The target is U6 snRNA-associated Sm-like protein LSm5, from Alveolata.

Its sequence is: MASISAAPSYLPLALIDKCIGSRIWVIMKGDKEIVGTLRGFDDYVNMVMDDVREYTFTPQGKKITHLESILLNGNNITMLAASALGG

We start from this antibody Fv, numbered sequentially along its heavy (H:) and light (L:) chains: VH: QVQLVQSGAEVKKPGSSVKVSCKASGGTFSDFGIGWVRQAPGQGLEWVGSVDLILGTTNYARKFQGRVTITADKSSNIAYMELTSLRFEDTAVYYCARLKPVIILDTMKLIYVGFEVWGQGTTVTVSS VL: QSALTQPPSASGSPGQSVTISCTGTYNDDDNYYLVSWYQQHAGKVPKLMIFEKGVHGSGVPDRFSGSKSGNTASLTVSGLQAEDEADYYCSSFDISTGVFVFGGGTKLTVL

Structure prediction before any mutation:
Amino acid sequence: MASISAAPSYLPLALIDKCIGSRIWVIMKGDKEIVGTLRGFDDYVNMVMDDVREYTFTPQGKKITHLESILLNGNNITMLAASALGG
Amino acid sequence: QVQLVQSGAEVKKPGSSVKVSCKASGGTFSDFGIGWVRQAPGQGLEWVGSVDLILGTTNYARKFQGRVTITADKSSNIAYMELTSLRFEDTAVYYCARLKPVIILDTMKLIYVGFEVWGQGTTVTVSS
Amino acid sequence: QSALTQPPSASGSPGQSVTISCTGTYNDDDNYYLVSWYQQHAGKVPKLMIFEKGVHGSGVPDRFSGSKSGNTASLTVSGLQAEDEADYYCSSFDISTGVFVFGGGTKLTVL
Repeated sequence: MASISAAPSYLPLALIDKCIGSRIWVIMKGDKEIVGTLRGFDDYVNMVMDDVREYTFTPQGKKITHLESILLNGNNITMLAASALGG
Repeated sequence: QVQLVQSGAEVKKPGSSVKVSCKASGGTFSDFGIGWVRQAPGQGLEWVGSVDLILGTTNYARKFQGRVTITADKSSNIAYMELTSLRFEDTAVYYCARLKPVIILDTMKLIYVGFEVWGQGTTVTVSS
Repeated sequence: QSALTQPPSASGSPGQSVTISCTGTYNDDDNYYLVSWYQQHAGKVPKLMIFEKGVHGSGVPDRFSGSKSGNTASLTVSGLQAEDEADYYCSSFDISTGVFVFGGGTKLTVL
């Protein structure tokens, strides 16, 4: 699991694991954000998501694309938040 | 469906202290942060400080450093904000709000940002 | 007191778009600040509307959006409706220090 020197760095992975089956908000490098149901992820935080809304933010406004399923490359992800805030 | 319920209104004299509580119901506190924001009459929002419930890390606005203490008890789902050496200018509504965990993937850093669920507010009046 | 500058007021007619600016007073482009936007109706508690660019509050319509360019963040409300009349606050979060700052607020009037 975690090495002696890496304890704080493994806490975020445990939180991501708790989001499996739930909506998550994924902020990508560039002008894209993804909202969808997290189905799984690997150690590199590559993610499989279902029921996806993809937001592309342009100077002319935001563009919304709906997708059934996607595979996200972890290298393109900047931030993760649990979905638009529970409750 | 988490709700935050705050303690009742307080009337305090200058130089005294106030301790406001914030209790979560309908859910768990354990993976979130709690922030405190105040609003003086007719004024804007002002951040006071925050605590995360995973690491126990506290951060305070510089204006309040030395006068504020924010604590949380995970077992009871209650957070507290204590403000000491009260002044007339501390008269305000004090809100607690839940902060969402956000993971910065480049560094695997956990932060608490976004005041997502707000308590009803606690009015603190400082008068002599 | 806030280091973020917002116009004290803004207005628009129903169906139009309005944009509210939020400008920081710092000149450090190396740090990444996270921006949030809050709506507060008179006598009510604040509500999170936007985190960075997207809608992050419960029940917040997609006609709200955020943008960032340089030291300025903006909240855009399209298809303006009467219930959008409220005070709007931006907030910045410094990832390195854990410090929040709020803007002074903007009163949005729907004409």

Every structure here comes from a model, and every effect on binding is predicted from those structures rather than measured.

## Design 1: H:Pro101

Following the mutation of H:proline 101 to tyrosine, this binder is predicted to bind the target far less tightly than the starting design. The proline, in CDR-H3, only grazes the target's Leu80, Ala81 and Ala82, and tyrosine merely extends that light touch to Ser83. Elsewhere, H:Val102 gains packing against target Leu80, while H:Asp31 loses it against Leu15. These small shifts hardly explain the drop, so perhaps proline's rigid ring helps shape the loop.

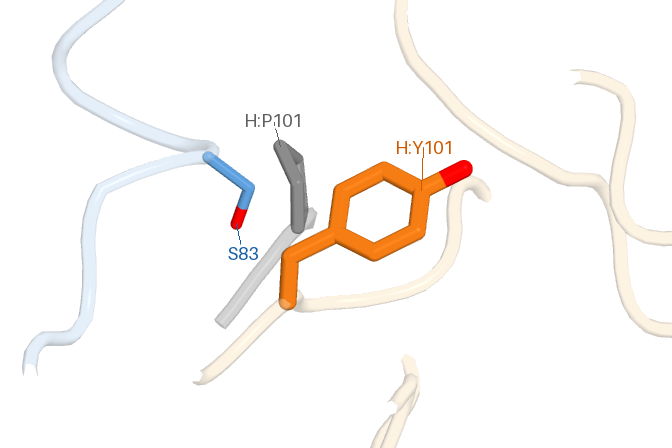
H:proline 101 to tyrosine near target Ser83, with the old side chain in gray, the new one in orange and the target in blue. The close-ups each come from a single predicted structure, whose polar contacts are dashed; the text goes by what most predictions agree on, which may be fewer bonds.

## Design 2: L:Phe51

Mutating L:phenylalanine 51 to glutamate appears highly detrimental to predicted binding. This framework phenylalanine rests against the target's Ile27, and with glutamate the model finds no reliable way to place the binder. A charged group is probably a poor partner for that hydrocarbon side chain.

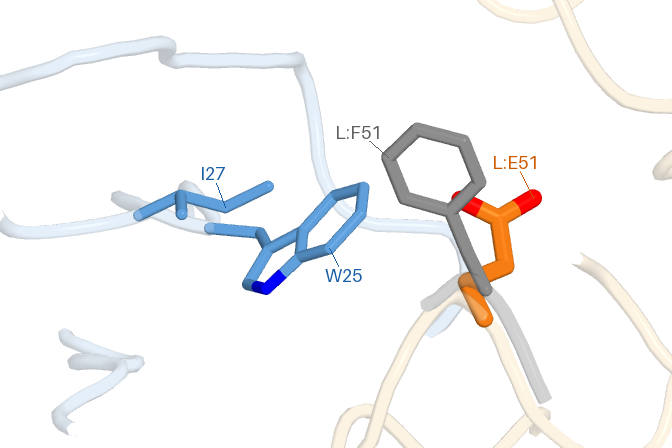
L:phenylalanine 51 to glutamate, with target Trp25 and Ile27.

## Design 3: L:Phe51

Here L:phenylalanine 51 to asparagine sharply lowers predicted binding, again leaving the pose uncertain. Asparagine is neutral, so charge alone cannot account for both results. What the two mutations share is the loss of a broad nonpolar ring against target Ile27.

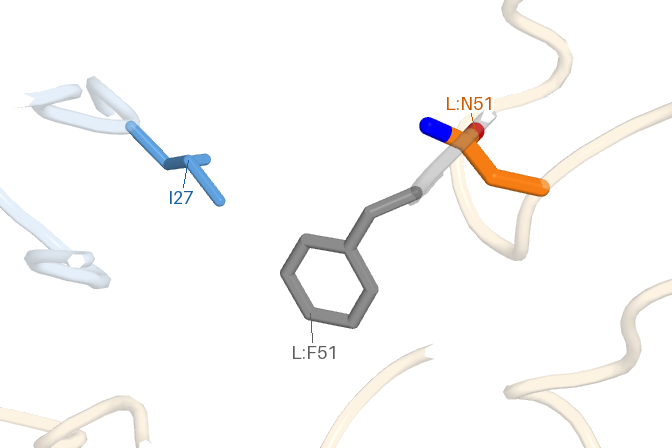
L:phenylalanine 51 to asparagine, with target Ile27.

## Design 4: H:Leu105 and L:His56

With H:leucine 105 to isoleucine and L:histidine 56 to valine, we expect binding about as tight as in the best design so far, still our starting antibody. In CDR-H3, the leucine packs against the target's Val45, Ile77 and Leu80. Isoleucine packs against Ile77 and Thr78 instead, and keeps the backbone hydrogen bond to Thr78.

In CDR-L2, valine preserves the histidine's packing on target Trp25 but cannot supply its hydrogen bond, and neighboring L:Val55 now meets target Tyr55. The mutations might each be neutral or might offset one another. Neither is carried forward.

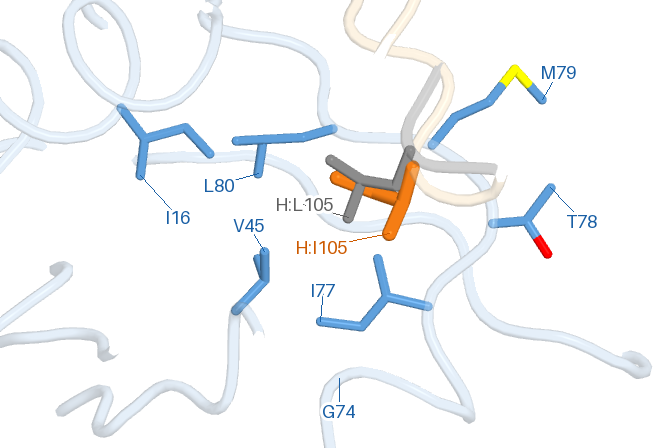
H:leucine 105 to isoleucine among target Ile16, Val45, Ile77, Thr78 and Leu80.

## Design 5: H:Asp31 and H:Ile103

Pairing H:aspartate 31 to tyrosine with H:isoleucine 103 to serine appears very damaging to predicted binding, and no dependable pose emerges. The aspartate, in CDR-H1, packs on the target's Leu15 and forms a salt bridge with Lys18, which uncharged tyrosine cannot do. The isoleucine, in CDR-H3, packs against target Pro12 and Ile16 while its backbone pairs with Leu80, and serine offers little of that nonpolar bulk. Either change could be responsible.

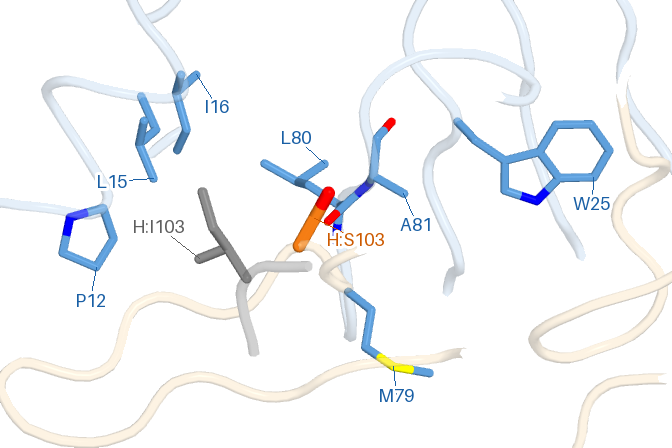
H:isoleucine 103 to serine, with the variant laid onto the earlier design's pose near target Pro12, Ile16 and Leu80.

## Design 6: H:Met108 and L:Tyr32

Here H:methionine 108 to leucine, together with L:tyrosine 32 to isoleucine, greatly lowers computed binding. The CDR-H3 methionine lies against Pro12 and Leu13 in a target helix, whereas the shorter, branched leucine just brushes Ser9 and Pro12. The pose shifts, and H:Asp31, H:Ile54 and H:Leu105 lose their packing on target Leu15, Leu11 and Leu80, respectively.

Position L:32, in CDR-L1, has no consistent target contact before or after. That makes the methionine our likelier suspect, although the tyrosine could be supporting the antibody's own loops.

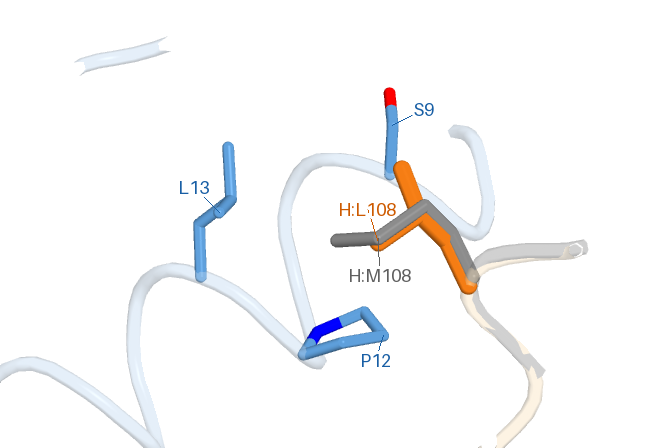
H:methionine 108 to leucine, with target Ser9, Pro12 and Leu13.

## Design 7: L:Lys53

After L:lysine 53 to glycine, the binder is expected to hold the target much less tightly, and the model cannot settle on a pose. This CDR-L2 lysine forms a salt bridge with the target's Asp31 and packs against Phe57. Lysine suits that pairing because it carries a charge at the end of a hydrocarbon stem. Glycine removes both, and may loosen the loop as well.

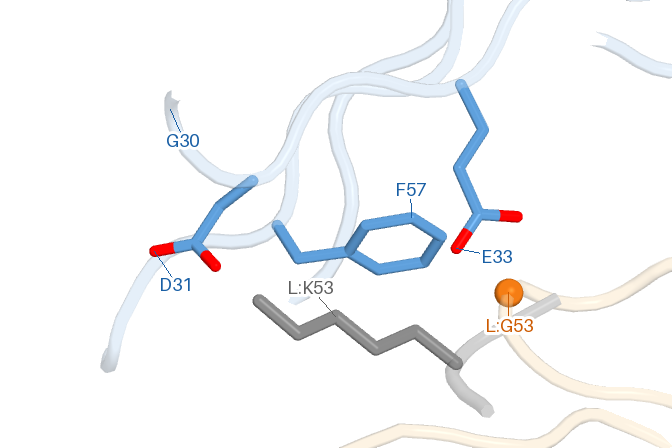
L:lysine 53 to glycine, with target Asp31, Glu33 and Phe57.

## Design 8: L:Val55

Changing L:valine 55 to proline appears beneficial to predicted binding. The valine, in CDR-L2, only skims the target's Lys62, but proline packs against Trp25 and Tyr55. Proline rings often sit well on aromatic faces, and this one may also steady the loop. Elsewhere, H:Asp31 gains packing on target Lys18, and H:Phe32 on Leu85. We keep L:Pro55, and this becomes the best design so far.

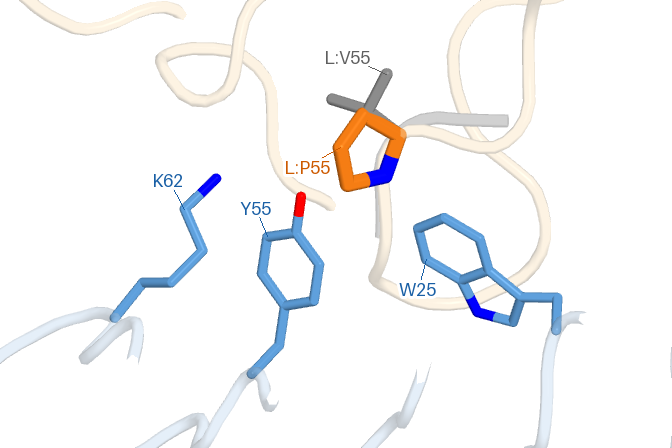
L:valine 55 to proline, with target Trp25, Tyr55 and Lys62.

## Design 9: H:Leu110

Here H:leucine 110 to glycine lowers predicted binding steeply and leaves no trustworthy pose. The leucine, in CDR-H3, packs against Leu15 on the target's helix. Glycine has no side chain to cover that surface and adds flexibility to a long loop, and either effect could contribute.

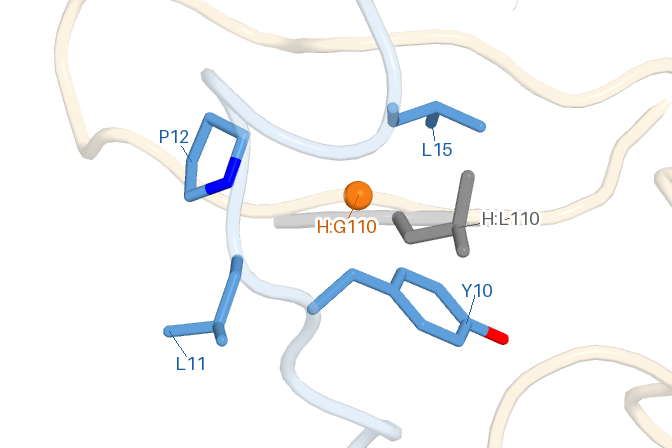
H:leucine 110 to glycine, with target Leu11, Pro12 and Leu15.

## Design 10: L:Gly54

Following L:glycine 54 to histidine, modelled binding is far weaker than in the best design so far. The CDR-L2 glycine makes a backbone hydrogen bond to the target's Glu33. Histidine replaces it with a side-chain hydrogen bond and packs on Trp25 and Glu33.

But look at the heavy chain: H:Pro101 loses its backbone pairing with target Ala82, H:Val102 its packing on Ala81, and H:Asp31 its packing on Lys18. Making room for a side chain here may disturb the fit elsewhere.

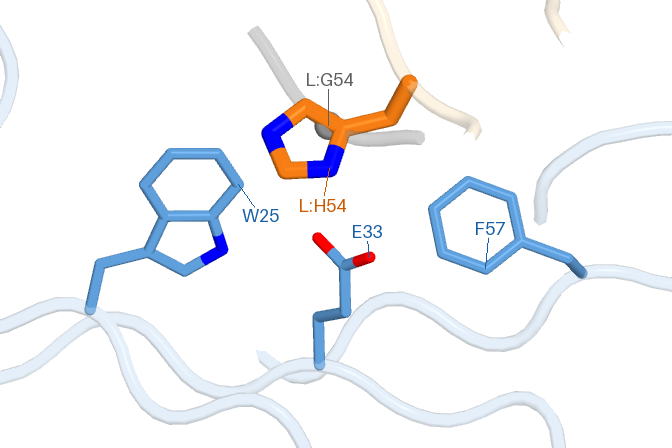
L:glycine 54 to histidine, with target Trp25, Glu33 and Phe57.

## Design 11: H:Gly26

The mutation H:glycine 26 to aspartate appears inconsequential for predicted binding. Neither residue makes a lasting contact with the target from this CDR-H1 position, so the added charge presumably has little to act on. We stay with glycine.

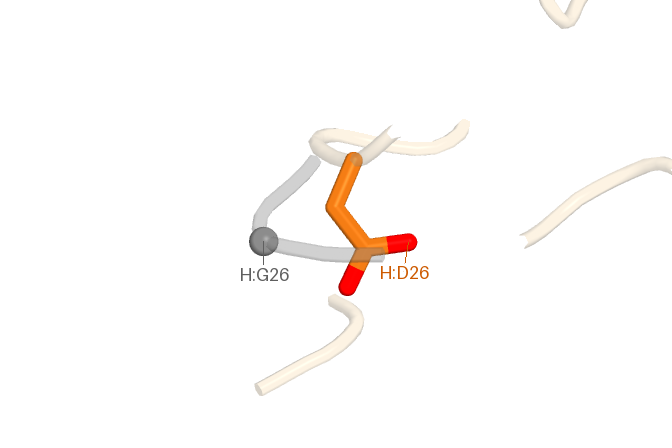
H:glycine 26 to aspartate, with no target residue near enough to draw.

## Design 12: H:Phe32

Here H:phenylalanine 32 to tyrosine keeps computed binding roughly steady. The CDR-H1 phenylalanine packs against the target's Leu85, while tyrosine, with its extra hydroxyl, has no stable target contact. The Leu85 contact therefore seems to contribute little. The mutation is not kept.

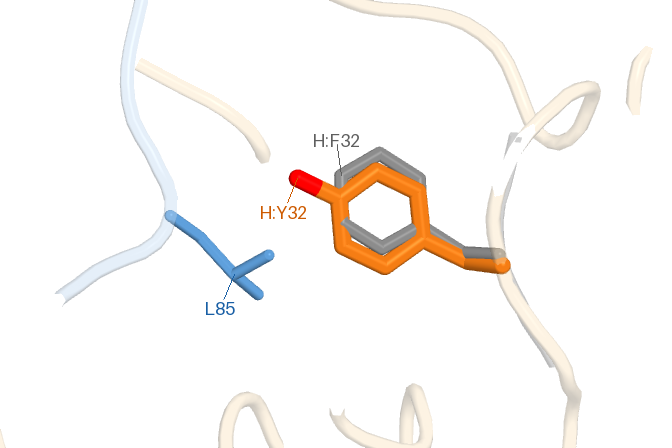
H:phenylalanine 32 to tyrosine, with target Leu85.

## Design 13: H:Leu105

With H:leucine 105 to isoleucine on its own, the binder is predicted to bind more tightly than the best design so far. Isoleucine gives up the target's Val45, adds packing on Thr78, and retains Ile77, Leu80 and the backbone hydrogen bond to Thr78. H:Asp31 loses its packing on target Leu15.

Isoleucine branches close to the backbone and favors extended conformations, which may suit pairing with a target strand. In design 4 it lacked the Leu80 contact, but that design also had valine at both L:55 and L:56, so we cannot say which difference mattered. We carry H:Ile105 forward alongside L:Pro55.

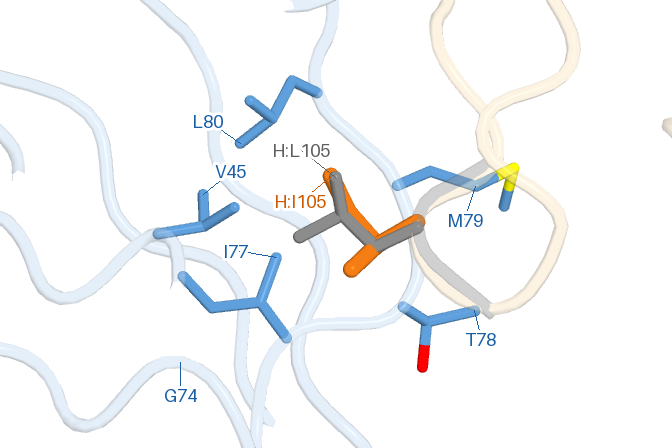
H:leucine 105 to isoleucine, with target Val45, Ile77, Thr78 and Leu80.

## Design 14: H:Lys100

Mutating H:lysine 100 to asparagine appears detrimental to predicted binding. The CDR-H3 lysine packs on the target's Ala81, whereas asparagine packs on Ala84 and hydrogen bonds to its backbone. Meanwhile, H:Arg98 and H:Glu116 lose their contacts with target Ser83, and L:Pro55 comes away from Trp25. The new hydrogen bond apparently does not repay those losses.

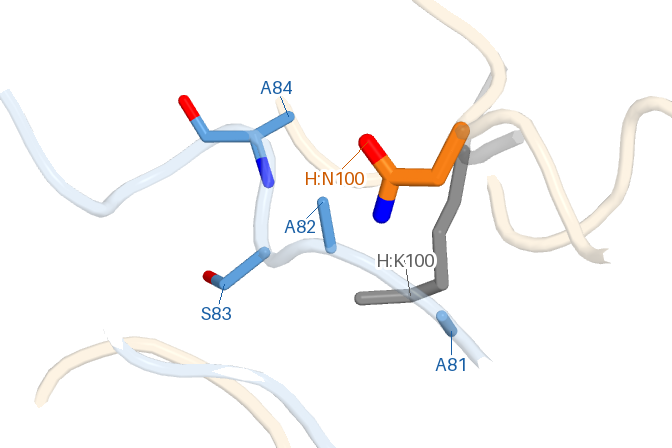
H:lysine 100 to asparagine, with target Ala81, Ala82, Ser83 and Ala84.

## Design 15: H:Leu55

Here H:leucine 55 to phenylalanine leaves expected binding about where it was. The CDR-H2 leucine has no persistent target contact. The larger ring reaches the target's Leu11, and H:Asp31 regains its packing on Leu15. The contacts do not tell us why this brings no benefit, and leucine stays.

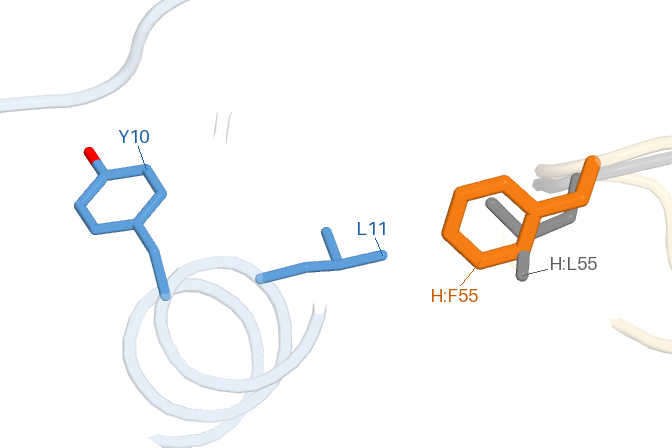
H:leucine 55 to phenylalanine, with target Tyr10 and Leu11.

## Design 16: L:Gly54

Following L:glycine 54 to glutamine, we expect the binder to bind less tightly. Glutamine packs against the target's Tyr55 and Phe57 and hydrogen bonds to Lys62. However, the backbone hydrogen bonds from positions L:53 and L:54 to target Glu33 disappear, as do the contacts of H:Arg98 and H:Glu116 with Ser83. As with histidine, new side-chain contacts displace existing ones, suggesting that glycine lets this loop lie close against the target.

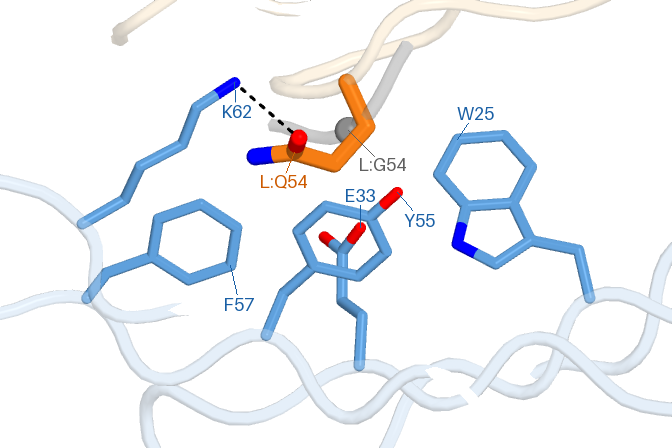
L:glycine 54 to glutamine, with target Glu33, Tyr55, Phe57 and Lys62.

## Design 17: H:Met108 and L:Phe51

Combining H:methionine 108 to glutamine with L:phenylalanine 51 to methionine appears strongly detrimental to modelled binding. Glutamine trades packing on the target's Pro12 and Leu13 for a glancing touch on Ser9 and Pro12. The new light-chain methionine loses target Ile27 and only skirts Glu33 and Ala81. H:Arg98 also loses its hydrogen bond to the target's Ser83 backbone, and H:Lys100 its packing on Ala81. Both mutations give up nonpolar packing, and we cannot divide the cost between them.

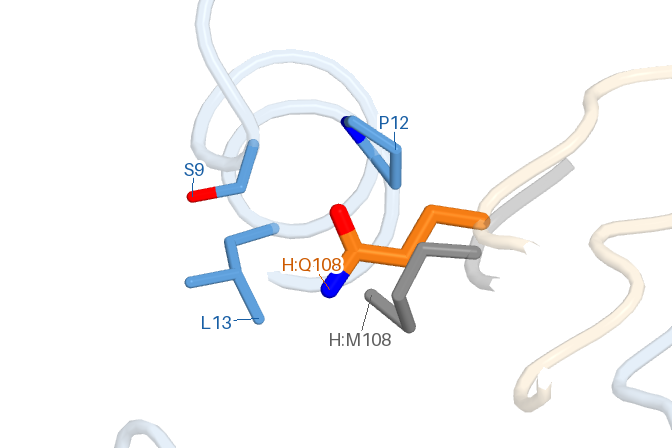
H:methionine 108 to glutamine, with target Ser9, Pro12 and Leu13.

## Design 18: H:Arg98 and L:Gly98

Here H:arginine 98 to tryptophan, together with L:glycine 98 to asparagine, raises predicted binding. At the base of CDR-H3, arginine's hydrogen bond to the target's Ser83 backbone gives way to tryptophan packing on Ala84. H:Lys100 exchanges its packing on target Ala81 for a hydrogen bond to the Ala82 backbone, and H:Pro101 now packs on Ala82.

The large ring may help seat the loop against these small residues. Position L:98, in CDR-L3, makes no regular target contact either way, but an indirect effect is possible, so the credit belongs to the pair. Both are kept.

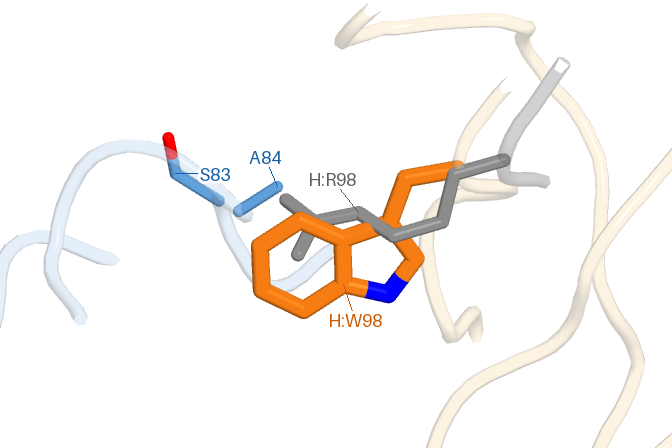
H:arginine 98 to tryptophan, with target Ser83 and Ala84.

## What this target wants

Our best design overall carries H:Trp98, H:Ile105, L:Pro55 and L:Asn98. It has a confidently modelled interface and is predicted to bind far better than the starting antibody.

Its sequence is: VH: QVQLVQSGAEVKKPGSSVKVSCKASGGTFSDFGIGWVRQAPGQGLEWVGSVDLILGTTNYARKFQGRVTITADKSSNIAYMELTSLRFEDTAVYYCAWLKPVIIIDTMKLIYVGFEVWGQGTTVTVSS VL: QSALTQPPSASGSPGQSVTISCTGTYNDDDNYYLVSWYQQHAGKVPKLMIFEKGPHGSGVPDRFSGSKSGNTASLTVSGLQAEDEADYYCSSFDISTNVFVFGGGTKLTVL

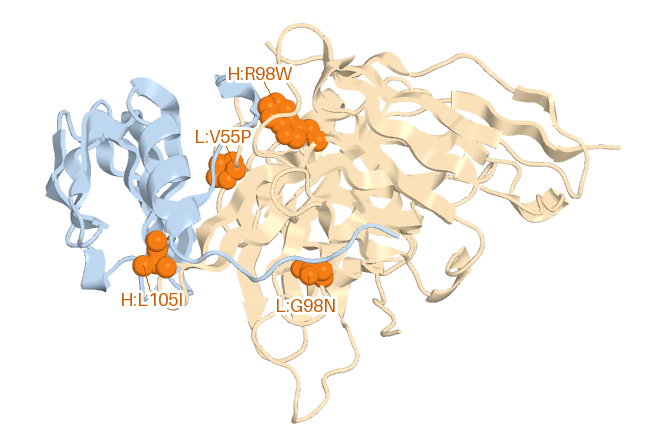
The whole final complex, with the target in pale blue, the binder in pale orange and the side chains that differ from the start as orange spheres.

The predictions favor a largely nonpolar CDR-H3 whose backbone pairs with the target's Thr78, Leu80 and Ala82. They favor proline at H:101, isoleucine at H:105 against target Ile77 through Leu80, and leucine at H:110 against Leu15. Lysine is preferred to asparagine at H:100. On the evidence of paired mutations only, they also favor H:Ile103 and H:Met108 on the target's Pro12 helix, H:Asp31 opposite Lys18, and H:Trp98 on Ala84 together with L:Asn98.

On the light chain, the predictions favor phenylalanine at L:51 against target Ile27, lysine at L:53 opposite Asp31, glycine at L:54 beside Glu33, and proline at L:55 against Trp25 and Tyr55. The framework contributes too, with L:Asp62 forming a salt bridge to target Arg53, though that position remains untested.

The tested changes at H:26, H:32 and H:55 make little predicted difference. What the predictions advise against is making L:51 polar, cutting L:53 or H:110 back to glycine, putting bulk at L:54, and buying a new side-chain contact at the expense of the backbone hydrogen bonds already in place.